Q: Two chains start this exchange, each numbered sequentially from its first residue rather than by an antibody scheme. The target is the CRISPR type III-B/RAMP module-associated protein Cmr5 from a Deltaproteobacteria bacterium, possibly one domain of it.
Target sequence: MPLQGRVFAASALCQRRIAMEKIFKTTDQKRAKIVFEHIMEIKARDGDAELAKKYGSLALAAPTLIRTAGLVQALAFYEAKGGAKGNKHHLELIKNWTRELRDLKVIPEDKESLREYATSDSCGLVEYMRLSREVLALSQWHRRFAQSVLKAETGG
The binder is a nanobody.
Starting design: QVQLVETGGGLVQPGGSLRLSCAASGFTLDIYVIGWARQVPGKGLEWVSYIFQSGSIAYQDSVKGRFTISRDNAKSTVYLQMNSLKPEDTAVYYCATMSYSFETGKVHESWGQGTQVTVSS

The two are predicted to dock like this:
């Protein structure tokens, strides 16, 4: 569709930029679609409105924690919290990130623990940085849908 | 603007079957889910089944194996086949959708008018 009616001598850089913008938009839209499904699963777990409220509040806070503490420390913090009574929503968030990453083919299908993968020898520096970027991007969609679908409120 | 119209409700005996239809129009191509919720007398509104844009399907545990959701994209119609109906399935059934627009960044929730299903001997 794009580039019709233009002179064929348009630079290869211009064509690459258009292709990269299309690829990036498509990738982020895939994140949004899978996160939306998982948020709807939380909302549809009827009879557990407390879970949806707690999950939503956690989803609002997660991007900041990842940016400030780093991925591995954020995961360790949530796992420690998720072992306490009334805090299972921490494990639900990690579970959702993990299956989103598998569906997006960012991590291997056979990995059950995101933190163990992120600290493993098979996750080198380049893969760790990619993983951190992907979890942050997913967490931003979780935050957006927590506000708009779960009706989560900051400070409320 | 999304419009949802339900048909197919009625009175049936326990163990009977009904098929609900939801004709949808004005549907966007962004992110969406569509399905069925029900208002059970004395209980609140509860979800029944959803079909996601991806084709993934979810059922409430109490209807698994008895209800089947399906979609005909050519007719813009979602169906709920309800078999082995029980008195506790008595409710007003609503077709409902939730969608997200990449252009506006907003979530939209839409409901049909509802159709009564009564399971009684």
């Amino acid at each position: 569709m794009p580039l019709q009616g233009r002179v064929f001598a348009a630079s290869a850089l211009c064509q690459r930029r258009i292709a990269m913008e299309k690829i990036f938009k498509t990738t982020d839209q895939k994140r949004a679609k899978i996160v939306f499904e998982h948020i709807m699963e939380i909302k549809a777990r009827d009879g557990d409105a407390e879970l949806a409220k707690k999950y939503g509040s956690l989803a609002l806070a997660a991007p900041t924690l990842i940016r400030t503490a780093g991925l591995v420390q954020a995961l360790a913090f949530y796992e420690a919290k998720g072992g306490a009574k009334g805090n299972k929503h921490h494990l639900e968030l990690i579970k959702n990130w993990t299956r989103e990453l598998r569906d997006l083919k960012v991590i291997p299908e056979d990995k059950e623990s995101l933190r163990e993968y992120a600290t493993s020898d098979s996750c080198g520096l380049v893969e760790y940085m990619r993983l951190s970027r992907e979890v942050l991007a997913l967490s931003q969609w979780h935050r957006r849908f927590a506000q708009s679908v779960l009706k989560a409120e900051t400070g409320g | 603007q999304v419009q949802l119209v339900e048909t197919g409700g009625g009175l049936v005996q326990p163990g009977g079957s009904l098929r609900l239809s939801c004709a949808a129009s004005g549907f966007t191509l962004d992110i969406y889910v569509i399905g069925w919720a029900r208002q059970v007398p004395g209980k609140g509104l509860e979800w029944v089944s959803y079909i996601f844009q991806s084709g993934s399907i979810a059922y409430q545990d109490s209807v698994k194996g008895r209800f089947t959701i399906s979609r005909d994209n050519a007719k813009s119609t979602v169906y709920l086949q309800m078999n082995s109906l029980k008195p506790e399935d008595t409710a007003v059934y609503y077709c409902a959708t939730m969608s997200y627009s990449f252009e506006t960044g907003k979530v939209h929730e839409s409901w049909g008018q509802g159709t009564q299903v009564t399971v009684s001997s």
Where do they meet?

A: In the modelled complex, the nanobody sits on a mostly helical face of Cmr5. Target residues A32, F36, M40, A44, W141, F145 and V149 give it a greasy, partly aromatic character, while K33, E37, E41, K43, R144 and the loop residue D46 add charge. From the binder, I31 and V33 in CDR1 lie against F36, and F52 in CDR2 covers E37 and M40. S54 hydrogen-bonds to E37. In CDR3, M98 rests on F36, M40 and V149, Y100 on W141 and F145, F102 on Q29, A32 and W141, and V107 on S148 and V149. The framework residue W47 meets A44.

Q: How far can the effects be trusted?

A: Structures and effects on binding are all computed: the effects come from an interface score, and no experiment stands behind them.

Q: Begin with A58L in CDR2 and M98N in CDR3. What happens?

A: Predicted affinity is higher, and both replacements are carried forward. A58 has no lasting contact with the target, whereas L58 reaches the target's E41. M98 touches F36, M40 and V149, but N98 keeps only M40. The added contact at 58 may outweigh the loss at 98, though the pair is never separated.

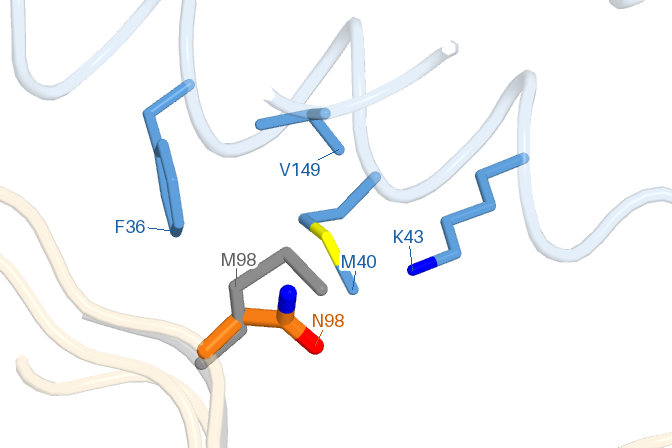
Close-up of M98N, with the old side chain gray, the new one orange and the target's F36, M40, K43 and V149 blue. Each close-up shows one of several predicted models, with close polar atoms joined by dashes; the discussion ignores those that don't recur across predictions.

Q: Next come F27V and L29D, both in CDR1.

A: This design ranks higher than its parent and replaces it. Neither position has a lasting target contact before or after, so the contacts don't explain the gain. Elsewhere, W47 loses a hydrogen bond to the backbone of A44, V107 loses V149, and the binder's E46 comes near the target's like-charged D46. None of those looks helpful. One possibility is that swapping L29 for a charged residue suits a position that the target leaves uncovered.

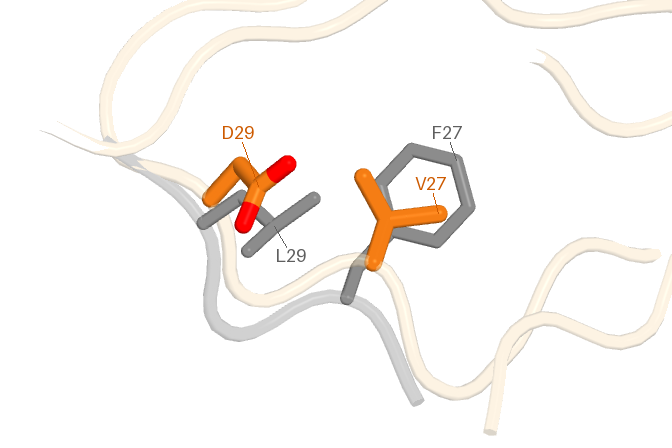
Close-up of F27V and L29D, where no target residue is near enough to be drawn.

Q: What about F52W in CDR2 with S99R in CDR3?

A: Predicted affinity is lower, so the parent stays. W52 actually gains contacts: it keeps E37 and M40, adds E41, and hydrogen-bonds to the backbone of E37. R99 only grazes F36, as S99 does. But the binder shifts on the target, and contacts from Y50 to M40 and from L58 to E41 disappear. The larger tryptophan may cost more in its surroundings than it gains locally, although S99R could share the blame.

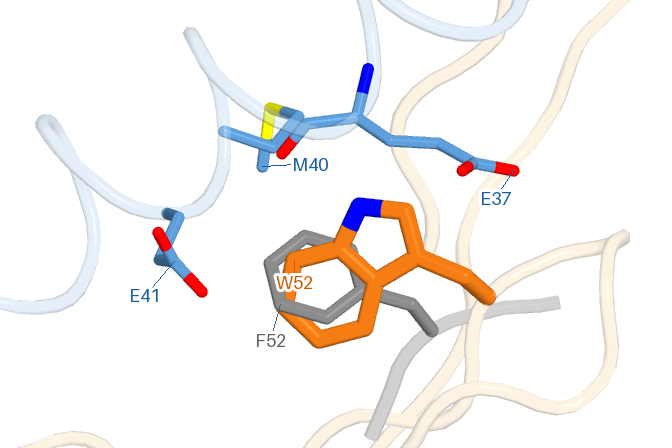
Close-up of F52W, with the target's E37, M40 and E41.

Q: Now two CDR3 replacements together, N98K and Y100L.

A: Far lower predicted affinity, and the parent is kept. K98 touches F36 as well as M40, so that position loses no contact. Y100 bridges W141 and F145, while L100 holds only F145. Giving up an aromatic ring beside W141 is a plausible cost, but the lysine arrives at the same time and its share is unknown.

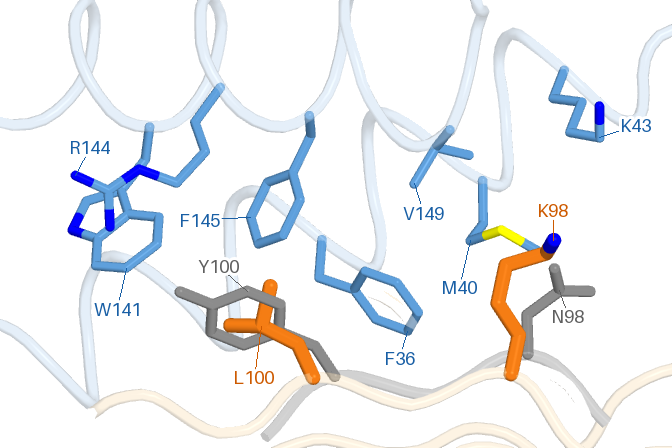
Close-up of Y100L and N98K, with the target's F36, M40, K43, W141, R144, F145 and V149.

Q: F52H in CDR2 and V107P in CDR3?

A: The design ranks far lower, and the parent remains. F52 lies on E37 and M40, and V107 on S148. With both replaced, the model can't place the binder reliably, so there are no new contacts to compare. Histidine is more polar than phenylalanine and may suit M40 less well; proline's rigidity could also disturb the loop.

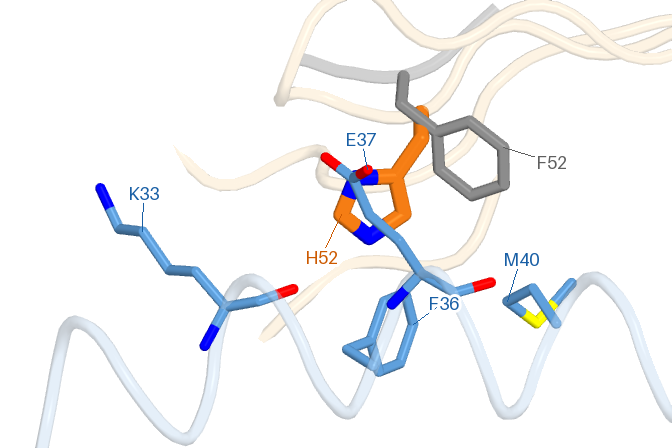
Close-up of F52H laid onto the earlier design's pose, with the target's K33, F36, E37 and M40.

Q: Then V33M in CDR1 with Y100F in CDR3, where the second removes just a hydroxyl group.

A: Even so, predicted affinity falls a long way, and the parent holds. M33 keeps V33's contacts with F36 and M40. F100 retains F145 and picks up A32, K33 and F36, but loses W141, and N98 loses M40. The tyrosine's hydroxyl may help to hold the ring where it meets W141, though the longer methionine could also have displaced the loop.

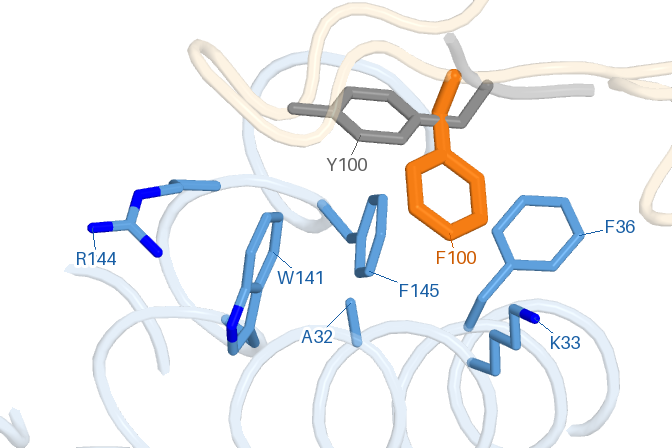
Close-up of Y100F, with the target's A32, K33, F36, W141, R144 and F145.

Q: Consider S99T and G105K, again both in CDR3.

A: The two designs rank about level, so the parent is retained. T99 skims F36 just as S99 does, and position 105 has no lasting target contact with either residue. Small changes at the edge of the contact surface can plausibly pass with little effect. W47 regains its hydrogen bond to the backbone of A44 and V107 regains V149, yet neither lifts the ranking.

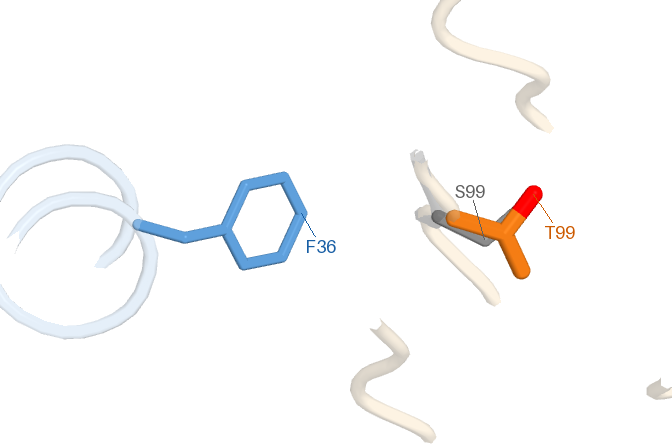
Close-up of S99T, with the target's F36.

Q: Back to CDR2, with F52R and S56H.

A: That combination ranks far lower and isn't adopted. R52 still meets E37, an oppositely charged partner, but M40 is lost. S56 brushes E37, while H56 has no lasting contact, and the whole binder shifts. The likely lesson is that a charge match with E37 doesn't make up for the lost nonpolar contact with M40, with S56H as a possible contributor.

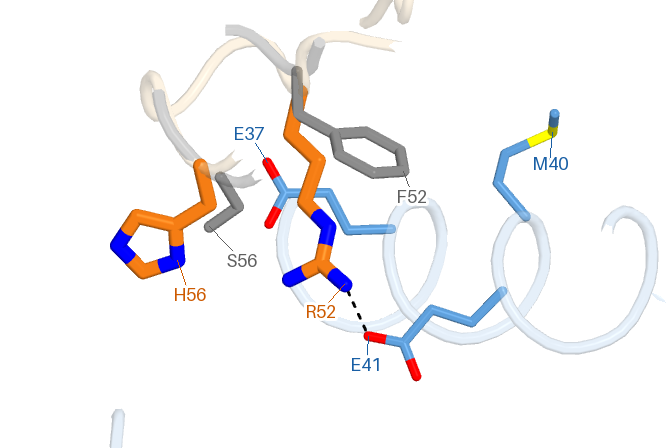
Close-up of F52R and S56H, with the target's E37, M40 and E41.

Q: D30E in CDR1 and L58F in CDR2 keep the charge at one site and the nonpolar character at the other.

A: Predicted affinity is nevertheless far lower, and the parent stands. D30 lightly touches K33, and L58 rests on E41. The model gives no dependable placement for the new pair, so what replaces those contacts is unknown. Phenylalanine is bulkier than leucine and may not fit at 58, but this is only a guess.

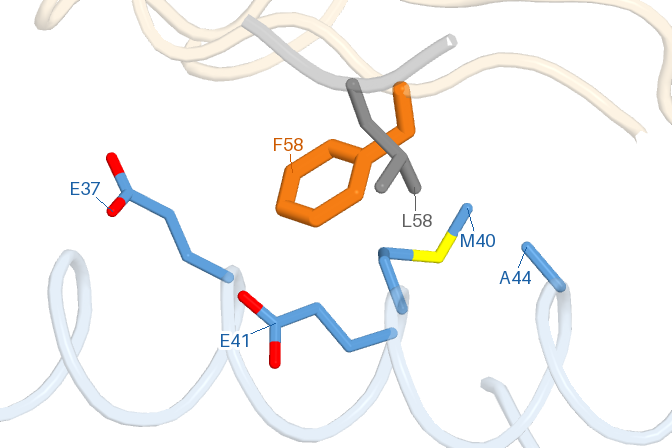
Close-up of L58F, with the target's E37, M40, E41 and A44.

Q: How do F102D and V107L in CDR3 fare?

A: Far worse than the parent in predicted affinity, so neither is kept. F102 is in contact with Q29, A32 and W141, and V107 with S148. The modelled complex is again too uncertain to read. An acidic side chain is a poor substitute for an aromatic ring against A32 and W141, which probably matters here, while V107L is a milder change whose effect stays hidden.

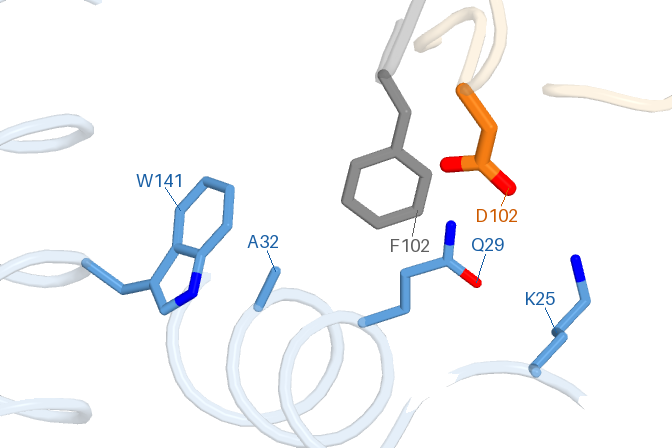
Close-up of F102D laid onto the earlier design's pose, with the target's K25, Q29, A32 and W141.

Q: F52W returns, this time with S54N beside it in CDR2.

A: This design ranks far lower, and the parent carries on. S54 hydrogen-bonds to E37 and F52 covers E37 and M40, but no trustworthy pose shows what W52 and N54 do instead. Both new side chains are larger, so crowding around E37 is a reasonable suspicion. The drop is larger than when F52W came with S99R, but the changed partner and the interplay between neighbors leave the cause open.

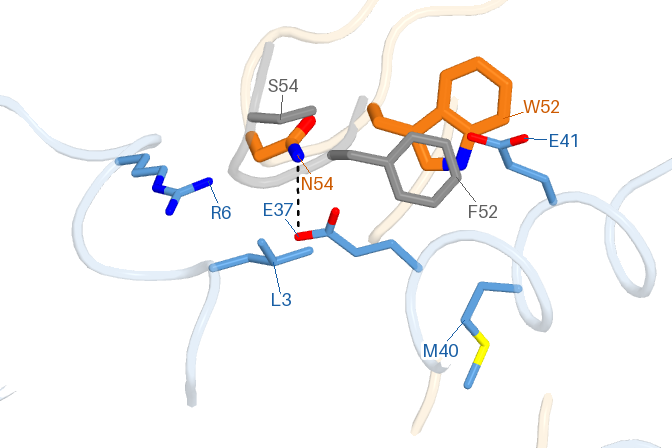
Close-up of F52W and S54N, with the target's L3, R6, E37, M40 and E41.

Q: D30W in CDR1 and E109G in CDR3?

A: Predicted affinity drops sharply, leaving the parent in place. D30 sits at the fringe near K33, and E109 does the same near K43. Both replacements remove a negative charge close to a target lysine, which may weaken a favorable attraction. The model doesn't settle on a pose, so this can't be checked against new contacts.

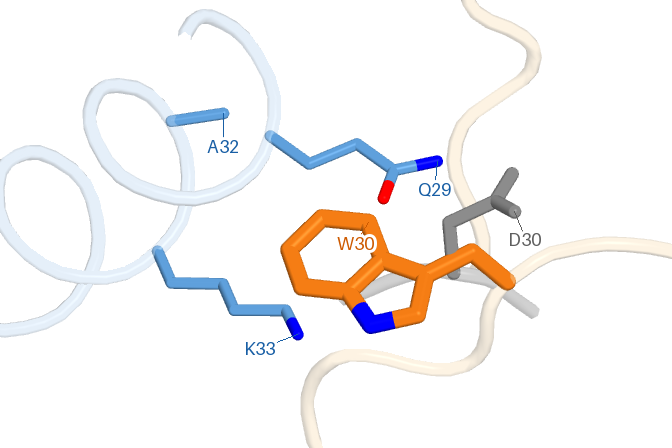
Close-up of D30W, with the target's Q29, A32 and K33.

Q: Y32R in CDR1 is joined by another replacement of the same glutamate, E109L.

A: The result ranks far lower, and the parent is unchanged. R32 makes a fuller contact with F36 than Y32 does, and V107 regains V149. L109, however, has no lasting contact, where E109 at least grazes K43. Losing the negative charge near that lysine fits the drop, as it does for E109G, but Y32R may be responsible instead.

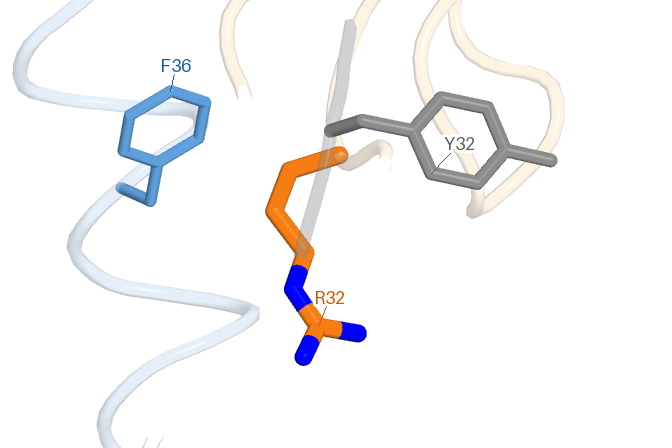
Close-up of Y32R, with the target's F36.

Q: I31M in CDR1 and V107Q in CDR3?

A: Predicted affinity is far lower; the parent survives. On contacts alone, that is surprising. M31 keeps A32, K33 and F36 and adds F145, while Q107 keeps S148 and gains a hydrogen bond to K151. The contacts don't explain the result. It is a reminder that a longer list of contacts need not mean a better predicted binder.

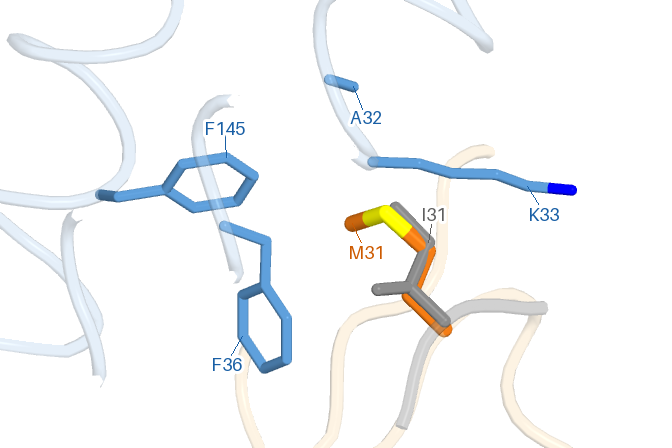
Close-up of I31M, with the target's A32, K33, F36 and F145.

Q: Next, L58R in CDR2 with F102H in CDR3.

A: Another far lower ranking, with nothing carried forward. L58 touches E41, and F102 touches Q29, A32 and W141. Arginine could in principle attract E41, but the model finds no reliable arrangement for the pair. Swapping phenylalanine for the more polar histidine may weaken the contact with A32 and W141; the effect of L58R can't be separated from it.

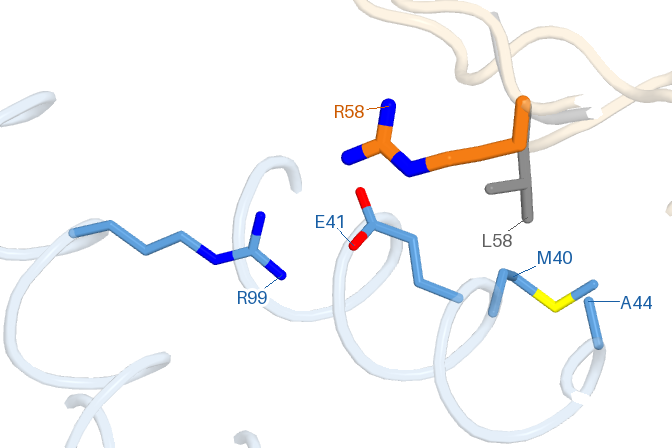
Close-up of L58R laid onto the earlier design's pose, with the target's M40, E41, A44 and R99.

Q: Y50A in CDR2 trims a large side chain, while N98I in CDR3 puts in a nonpolar one.

A: Here predicted affinity is higher, and the design becomes the new parent with both replacements. Y50 loses its contacts with M40 and A44, since A50 doesn't reach the target. N98 touches only M40, whereas I98 covers F36, M40 and K43. F52 also gains F36, L58 gains A44, and V107 regains V149. A nonpolar side chain at 98 suits F36 and M40, which probably helps, though Y50A may contribute by making room.

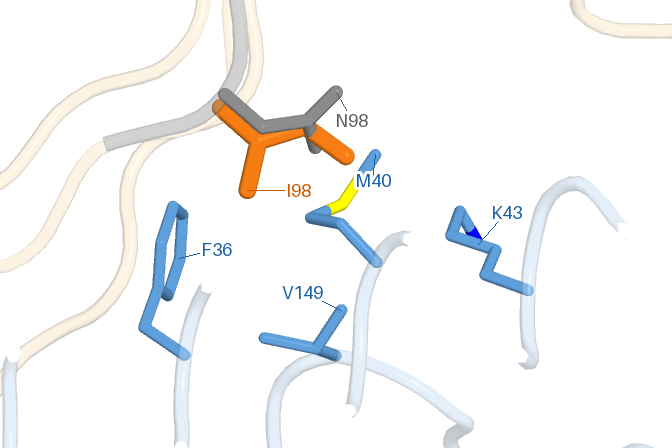
Close-up of N98I, with the target's F36, M40, K43 and V149.

Q: From that new parent, what do S56T and L58A in CDR2 do?

A: They bring predicted affinity far down, so the new parent stays. S56 now hydrogen-bonds to E37, but T56 merely grazes it. L58 lies on E41 and A44, and A58 touches neither. The shorter alanine gives up nonpolar contact, a likely part of the loss, together with the hydrogen bond at 56.

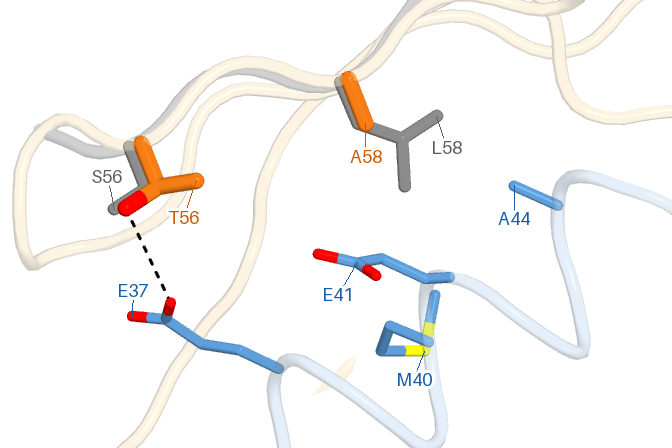
Close-up of L58A and S56T, with the target's E37, M40, E41 and A44.

Q: And S54R in CDR2 with F102S in CDR3?

A: The design ranks far lower and is set aside. S54 hydrogen-bonds to E37, and F102 holds Q29, A32 and W141. No new pose is clear enough to interpret. Serine is too small and polar to replace the ring of F102, which probably counts against it, while the part played by S54R is unresolved.

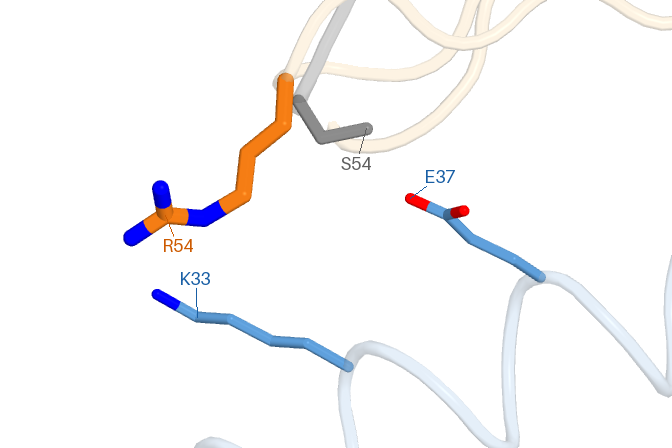
Close-up of S54R laid onto the earlier design's pose, with the target's K33 and E37.

Q: Which design finishes as the overall best?

A: The one that gained Y50A and N98I. Relative to the start it carries F27V, L29D, Y50A, A58L and M98I, and it ranks far higher in predicted affinity.
Final design: QVQLVETGGGLVQPGGSLRLSCAASGVTDDIYVIGWARQVPGKGLEWVSAIFQSGSILYQDSVKGRFTISRDNAKSTVYLQMNSLKPEDTAVYYCATISYSFETGKVHESWGQGTQVTVSS

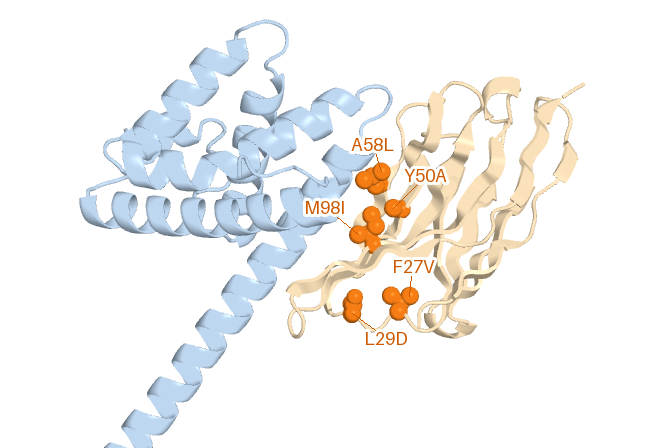
The whole final complex, with the target pale blue, the binder pale orange and the side chains that differ from the start shown as orange spheres.

Q: What, then, does this target want from a binder?

A: The predictions favor a nonpolar and aromatic core with a few polar contacts around it. Nearly every replacement was tested in a pair, so these lessons are tendencies.

At 52, phenylalanine over F36, E37 and M40 is favored; tryptophan, histidine and arginine all accompany losses. At 102, phenylalanine against Q29, A32 and W141 is favored over aspartate, histidine and serine. At 100, tyrosine facing W141 and F145 outranks leucine and even phenylalanine.

Position 58 seems to want a medium-sized nonpolar side chain: leucine does well beside E41 and A44, while alanine, phenylalanine and arginine appear in lower-ranked designs. At 98, isoleucine on F36, M40 and K43 is in the best design. Asparagine also appears in an improved one, so its own value is uncertain. I31 and V33 supply further nonpolar contact with F36, and valine at 107 is safer than proline, leucine or glutamine.

Around E37, small serines at 54 and 56 can hydrogen-bond, and their replacements come with large losses. Keeping acidic residues at 30 and 109, near K33 and K43, also looks prudent. Position 50 can apparently give up its tyrosine when 98 is nonpolar.

The things to avoid are polar or charged substitutes in the aromatic core, extra bulk at 52 or 58, and judging a design by its number of contacts. One open question is the binder's E46, which sits near the like-charged D46 of the target and was never varied.